Side-chain replacements in a minibinder against a DUF1934 family protein

The target was a DUF1934 family protein.

Target sequence: MDIDIHVLQSITTEEDTETFEINTVGQLVDKQHSYITYTETLDDITTNVRVKLEKNRIRIRRIGELSMDFLFVPTETTQNIYHMANQKAVMDITTNQLVIKREDRAGHIYIQYSITTNNTVIGTYSYELTYKERA

Starting binder sequence: KIKFTKKEKKQLISYAEKFMEILNSFSKGELKEGPYTLSLELKGKKYKLKMYVKDGKLKIEKSAEGFKILRILLRYLR

Structure prediction before any mutation:
Amino acid sequence: MDIDIHVLQSITTEEDTETFEINTVGQLVDKQHSYITYTETLDDITTNVRVKLEKNRIRIRRIGELSMDFLFVPTETTQNIYHMANQKAVMDITTNQLVIKREDRAGHIYIQYSITTNNTVIGTYSYELTYKERA
Amino acid sequence: KIKFTKKEKKQLISYAEKFMEILNSFSKGELKEGPYTLSLELKGKKYKLKMYVKDGKLKIEKSAEGFKILRILLRYLR
């Protein structure tokens, strides 16, 4: 199913919050789980994004010059792999809030998470995706 | 919105890799106490992100320029 996608992302540090907005077209595929796919361009870096919706957790993969595979589980810290040009790193992701609202032809997801290291917060992010079937 | 050249984006990605190396070494308990500095030159200006490890904690030194670069790095680590 072709969908219109609105993504609002934020990055918060101690001093400031920066927000990014993307409006694009993507795909919703319903198999055992629901998958949302779209292409994201930020700072002229393009990645293919796959969002896997499960009952009470979300997995997001970005594939491109920078690749990531993040698992978001409410109130938990997960260890996730991030692939850079010449190496991979393990990234601790603490999911502070996760909301999934799905309707027949539309939906909304919200994730608030932090990159942490030994319980020290490095940065806090939000990821908000709203979609609806294309007319 | 500030545009970066292809060369500048490559520098920012490499800078993010070095930042992640420090974070991973710290999380494994492999980072010695003391200062750690990452330096980057963008558009003719030099920026420094200064960090230190003490008493099992990693801290980022407060500076307006350091936080600008940190915010840029975090765009690539999302």

All structures and binding effects described here came from computational prediction, and none was measured at the bench.

Trial 1. The replacements F19Y, N24L and F26D, made together in the starting binder, were predicted to impair binding severely. In the binder's first helix, Phe19 had rested against target Ile122, Asn24 had hydrogen-bonded to the backbone of target Val90, and Phe26 had covered target Thr117 and Asn118. The variant could not be placed reliably on the target, so its contacts offered no explanation, and no single replacement could be blamed. The starting sequence remained the working design.

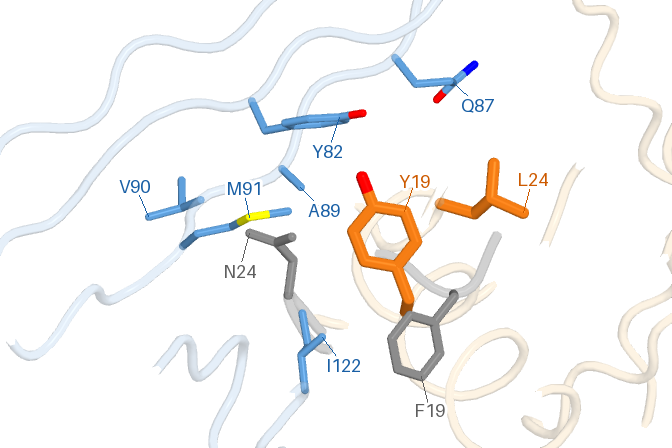
F19Y and N24L are shown with old side chains in gray, new ones in orange, and target residues, including Ala89, Val90 and Ile122, in blue. Throughout, dashed lines are the polar contacts of just the one model drawn; only those that persist from model to model count as bonds in the text.

Trial 2. With S27L, L77F and R78K, the design was predicted to bind far worse. Binder Ser27 had only grazed the target, but Leu77 had lain against target Tyr82 and Met91, and Arg78 had formed a salt bridge with target Glu40. A bulkier ring or a shorter basic side chain may have disturbed this end of the binder, although no dependable arrangement of the complex emerged to support that inference. All three were discarded.

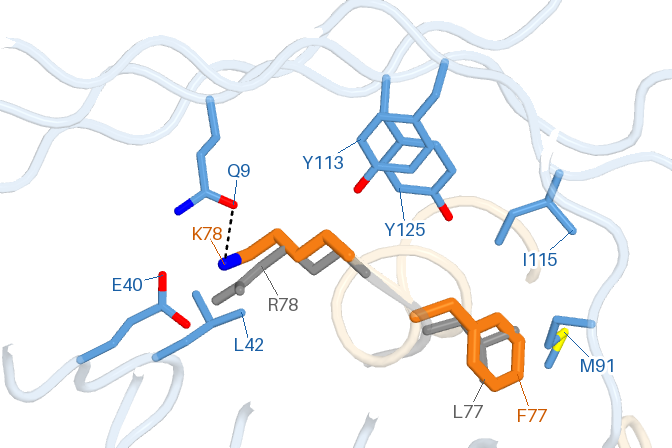
R78K and L77F are shown near target Glu40, Met91 and Tyr125.

Trial 3. K9R alone was expected to help binding. Lys9, in the binder's first helix, had touched target Asp44 and Ile45. Arginine kept the Ile45 contact and added a salt bridge to target Glu65, probably because its longer side chain and broad guanidinium group could reach that carboxylate. Although contacts with target Glu15 and Leu42 were lost elsewhere, the variant became the working design.

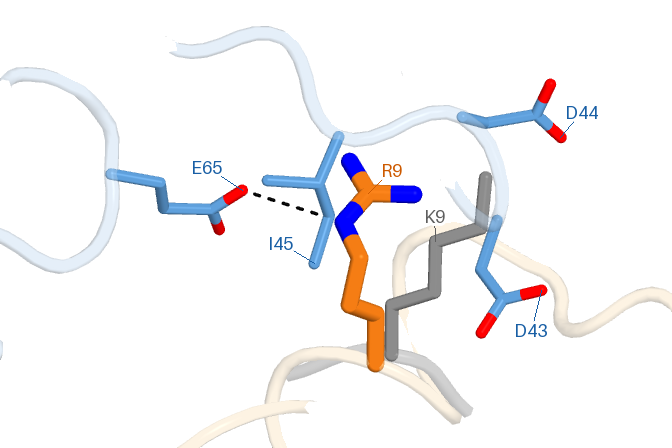
K9R is shown beside target Asp43, Asp44, Ile45 and Glu65.

Trial 4. Combining the reversal R9K with E17H and L23T was expected to hurt binding badly. The restored lysine paired with target Asp44 in place of Glu65. Binder His17 lacked the hydrogen bonds that glutamate had made to the backbone of target Ala85 and Asn86, and the smaller, polar Thr23 touched target Thr117 instead of the hydrophobic Ile122. Any of these losses could have contributed, and the set was rejected.

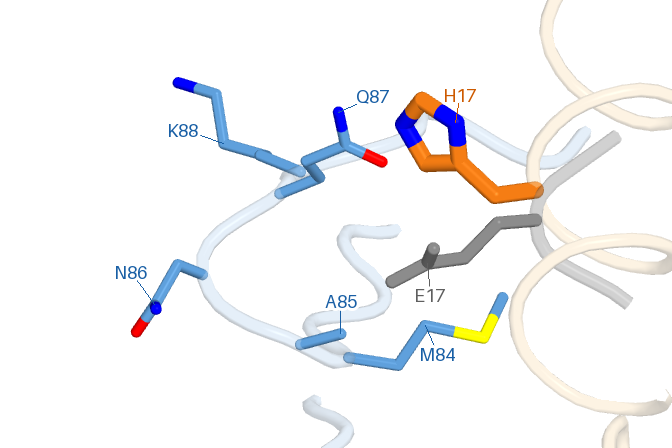
E17H is shown against the target segment from Met84 to Lys88.

Trial 5. The replacement S27R was predicted to improve binding. Serine, in the binder's first helix, had scarcely reached target Thr117 and Asn118. Arginine extended to a target strand, lying along Val90 and forming a salt bridge with Asp92, while the nearby binder backbone gained hydrogen bonds to target Thr117 and Asn118. A long, positive side chain apparently put a nearly idle position to use, and it was carried forward.

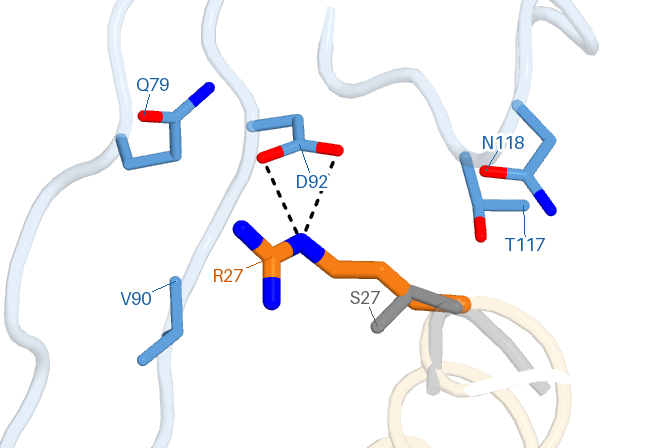
S27R is shown with target Val90, Asp92, Thr117 and Asn118.

Trial 6. A variant carrying M20I, F67R and L70Y was predicted to bind better. Binder Met20 had touched target Met91, whereas the branched isoleucine settled among target Leu66, Tyr82 and Met84. In the binder's second helix, Arg67 formed a salt bridge with target Glu15, where phenylalanine had merely leaned on Glu14. Position 70 left target Thr13, the tyrosine meeting target Ile122 and hydrogen-bonding to its backbone. Each new side chain plausibly suited its surroundings, but their contributions could not be separated. All three entered the working design.

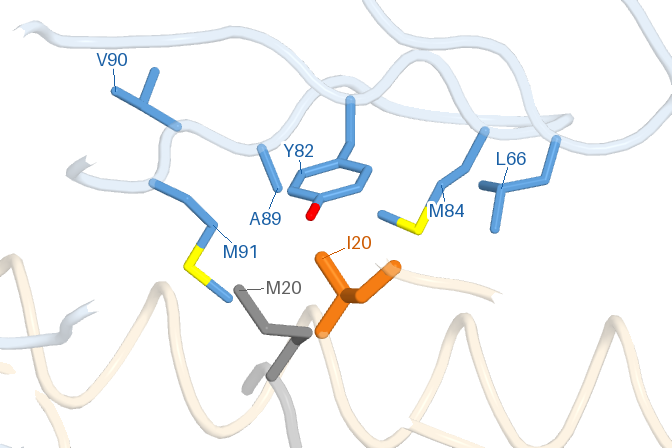
M20I is shown among target Leu66, Tyr82, Met84 and Met91.

Trial 7. E21K left predicted binding essentially unchanged. Both glutamate and lysine at this first-helix position hydrogen-bonded to target Gln87. A neutral amide can donate or accept a hydrogen bond, which may explain why the charge reversal was tolerated. The bridge from binder Arg9 to target Glu65 disappeared without evident cost. Glu21 was retained.

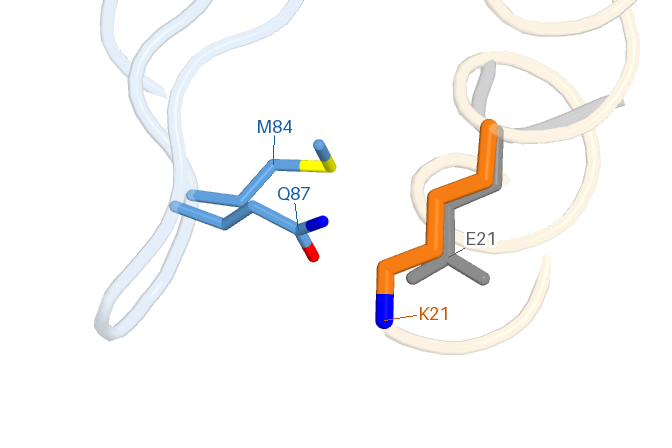
E21K is shown next to target Met84 and Gln87.

Trial 8. F4R was expected neither to help nor to hurt. Phe4, in a loop near the binder's amino terminus, had touched target Asp43. Arg4 hydrogen-bonded to target Asp44 through its backbone but formed no salt bridge, so the added charge seemingly went unused. Elsewhere, contact grew at target Met84 and receded at Ile45. The replacement was not adopted.

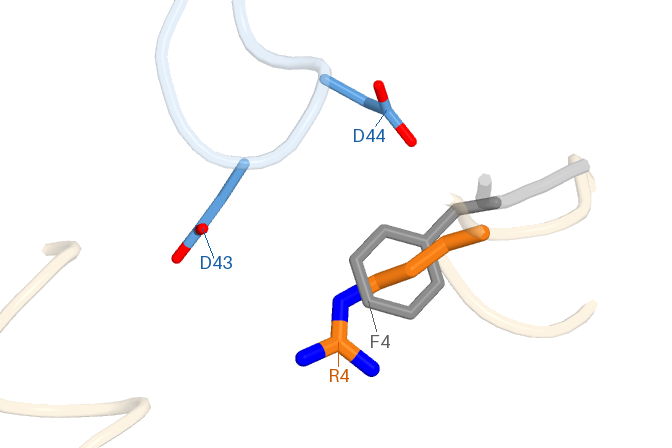
F4R is shown beside target Asp43 and Asp44.

Trial 9. Together, E17K, F26K and R67H were predicted to impair binding. Binder Lys17 still touched target Met84 but lost the hydrogen bond to the Ala85 backbone, consistent with a lysine side chain being unable to accept one. Lys26 hydrogen-bonded to target Asn118 without reproducing the ring's packing, and His67 made a hydrogen bond to target Glu15 in place of the salt bridge. The cost could not be assigned to one position, and the working design stood.

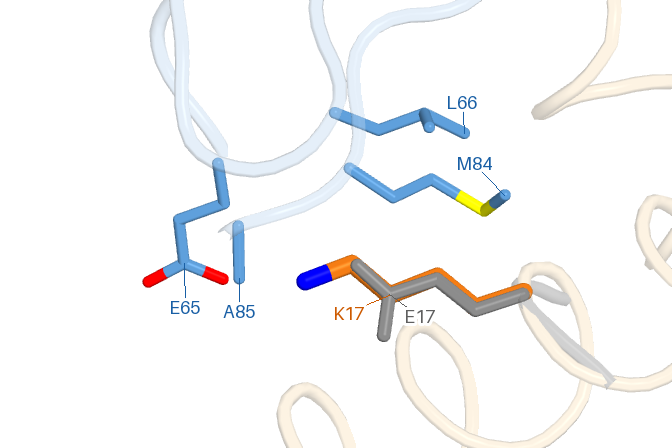
E17K is shown with target Glu65, Leu66, Met84 and Ala85.

Trial 10. With I13L, the design was predicted to bind about as well as before. This first-helix side chain shifted from target Ile45 to Glu65, and binder Arg9 lost its bridge to that glutamate. The two isomers have similar size and hydrophobicity, which probably made the exchange easy to accommodate. Ile13 stayed.

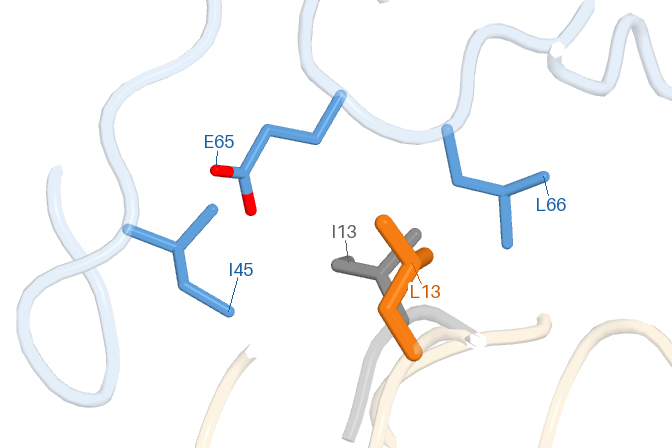
I13L is shown near target Ile45, Glu65 and Leu66.

Trial 11. The set Y15A, R71L and L77I had little net effect on predicted binding. Binder position 15 made no persistent target contact in either form. Leu71 lay against target Asp16 and Glu18 but gave up arginine's salt bridge to Asp16, while Ile77 kept its hold on target Tyr82 and also reached Ile115. Gains may have offset losses, and the set was not carried forward.

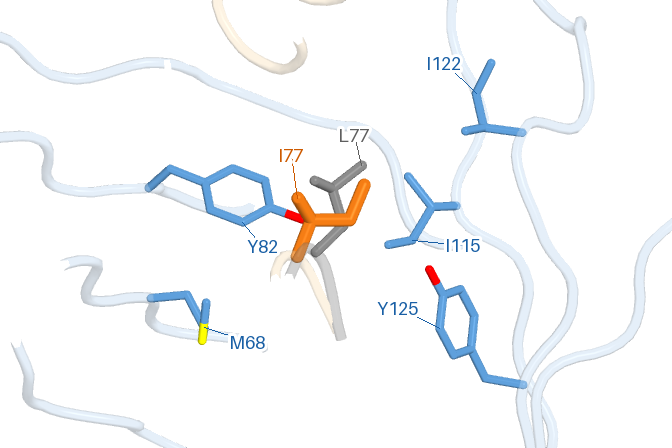
L77I is shown among target Met68, Tyr82, Ile115 and Tyr125.

Trial 12. Made by itself, F19Y was expected to hurt binding. Either ring at binder position 19 rested on target Ile122, so the contacts did not explain the difference. One possibility was that the added hydroxyl sat in nonpolar surroundings without a partner. The result suggested that this replacement had contributed to the decline in the first trial, and phenylalanine was kept.

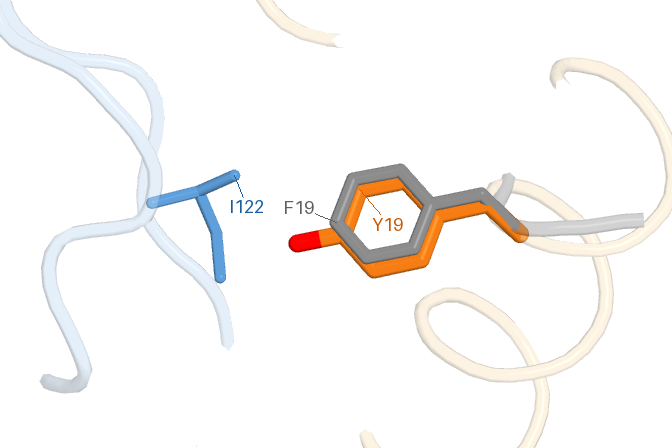
F19Y is shown against target Ile122.

Trial 13. N24S, R27N and L77I were together predicted to leave binding about level. Binder Ser24 preserved asparagine's contact with target Ala89 and its hydrogen bond to the Val90 backbone. Asn27 exchanged the salt bridge with target Asp92 for a hydrogen bond and also bonded to the backbone of target Asn118, while Ile77 again reached target Ile115. The shorter polar residues appeared adequate in this combination, but the working design was left as it was.

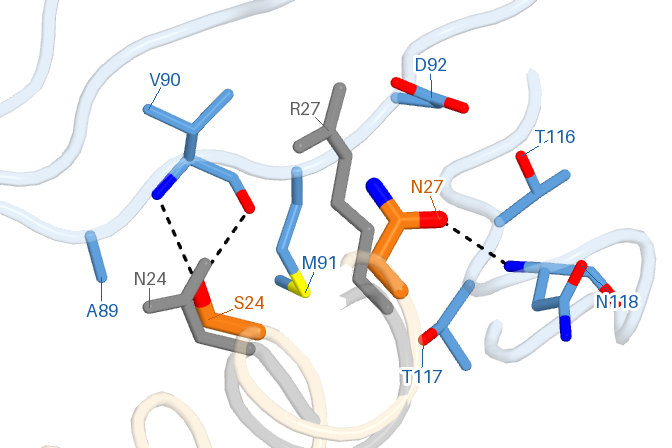
R27N and N24S are shown with target Ala89, Val90, Asp92 and Asn118.

Trial 14. No appreciable change in binding was predicted for L74M. Leu74, in the binder's second helix, had fitted against target Ile11, Ile122 and Gly123, with its backbone hydrogen-bonded to target Tyr125. Methionine kept all but the Gly123 contact, presumably because its flexible, nonpolar chain could adapt to the same space. Leucine remained in place.

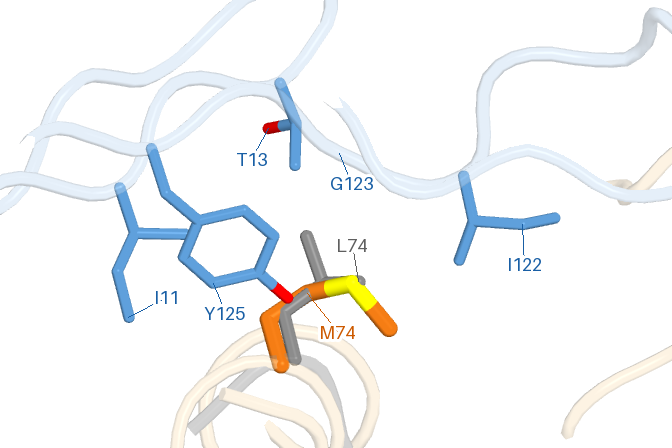
L74M is shown among target Ile11, Ile122, Gly123 and Tyr125.

Trial 15. At the same position, L74F was predicted to impair binding greatly. The ring touched leucine's neighbors and target Tyr125, but the backbone hydrogen bond to Tyr125 vanished. Along the same helix, binder Arg67 and Arg75 lost their packing against target Glu15 and Ile11, respectively. Since leucine and methionine both fitted, the likely cause was a broad, rigid ring displacing the helix. The replacement was rejected.

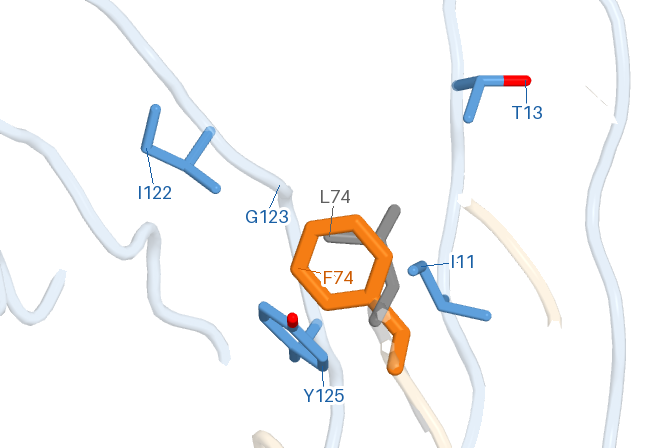
L74F is shown with target Ile11, Ile122, Gly123 and Tyr125.

Trial 16. The design bearing I13K, F26L and L77I was predicted to bind worse. Binder Lys13 paired with target Glu65, while Arg9 left target Glu65 and Ile45 for Asp44. Leu26 lost the ring's packing against target Thr117 and Asn118, and Ile77 moved from target Tyr82 to Met91. Because L77I had appeared in two neutral combinations, suspicion fell more on the other replacements, though neither was tested alone. None was kept.

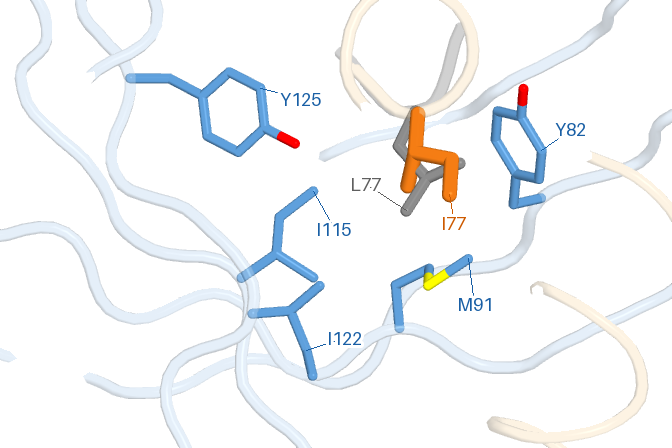
L77I is shown near target Tyr82, Met91, Ile115 and Tyr125.

Trial 17. I2L was expected to make no real difference to binding. Ile2, in the binder's amino-terminal loop, had no lasting contact with the target, and leucine only brushed target Asp44. A conservative change at the periphery probably had little to act on, and the working design kept isoleucine.

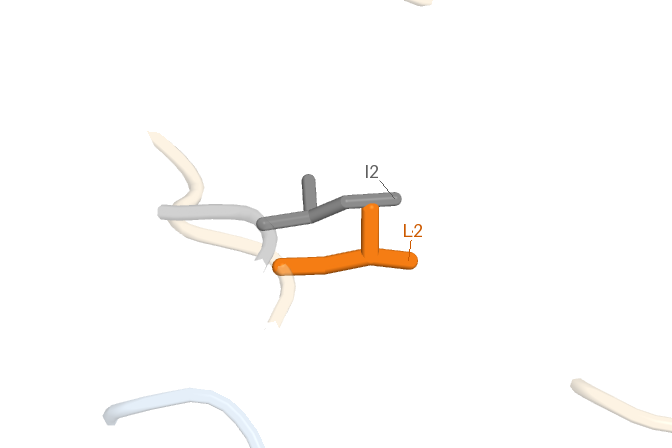
I2L is shown with no target residue near enough to be drawn.

Trial 18. The combination of E17P, I20V and L58V was expected to hurt binding. Binder Pro17 lost the hydrogen bond to the backbone of target Ala85 and, lacking an amide hydrogen, may also have strained the first helix. The smaller Val20 still touched target Met84 but no longer reached Leu66 or Tyr82. Val58, on a binder strand, gained a main-chain hydrogen bond with target Val121 and touched Ile122, which binder Phe19 ceased to contact. These gains apparently fell short of the losses, and the variant was set aside.

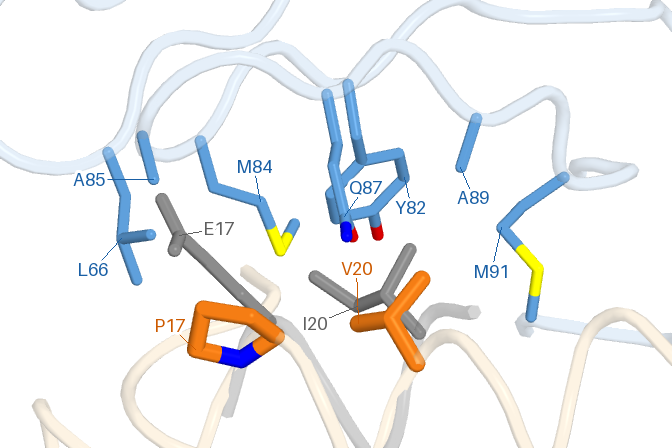
I20V and E17P are shown with target Leu66, Tyr82, Met84 and Ala85.

The best design was the one reached in trial 6, carrying K9R, M20I, S27R, F67R and L70Y. It was predicted to bind far better than the starting binder, and its interface was modelled with confidence.

Final binder sequence: KIKFTKKERKQLISYAEKFIEILNSFRKGELKEGPYTLSLELKGKKYKLKMYVKDGKLKIEKSAEGRKIYRILLRYLR

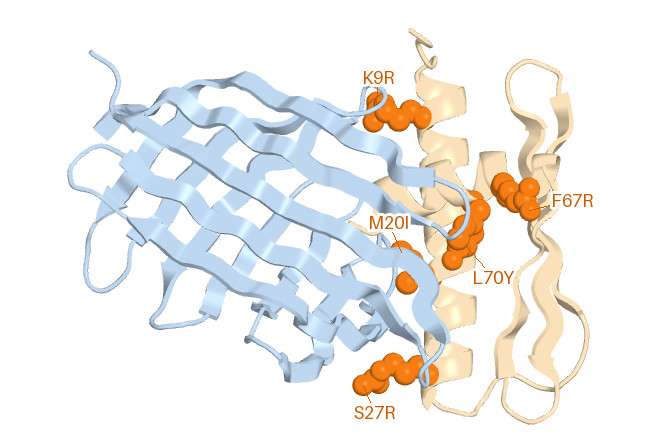
The whole final complex is shown with the target in pale blue, the binder in pale orange, and the side chains that differ from the start as orange spheres.

The predictions favored a binder whose two helices presented closely fitting nonpolar side chains. Binder Ile20 met target Leu66, Tyr82 and Met84, and binder Leu77 also lay against Tyr82. Binder Phe19, Leu23, Tyr70 and Leu74 gathered around target Ile122, while Phe26 covered target Thr117 and Asn118. Position 74 accepted leucine or methionine, and position 13 isoleucine or leucine.

Around these contacts, the predictions favored long, basic side chains within reach of the target's carboxylates. The clearest cases were binder Arg9 near target Glu65 and Arg27 near target Asp92, each tested alone, although the Glu65 bridge itself was sometimes lost without penalty. Binder Arg67, Arg71, Arg75 and Arg78 continued the pattern, pairing with target Glu15, Asp16, Glu18 and Glu40, respectively. Added charge was not enough by itself, as positions 4 and 21 showed. The target backbone also offered hydrogen bonds, at Ala85 to binder Glu17 and at Val90 to asparagine or serine at binder position 24.

The predictions argued most directly against phenylalanine at binder position 74 and tyrosine at 19. With less certainty, because the replacements came in groups, they also disfavored removing Glu17 or Phe26, shrinking the nonpolar side chains at 20 and 23, introducing proline into the first helix, and ending the binder with Phe77 and Lys78.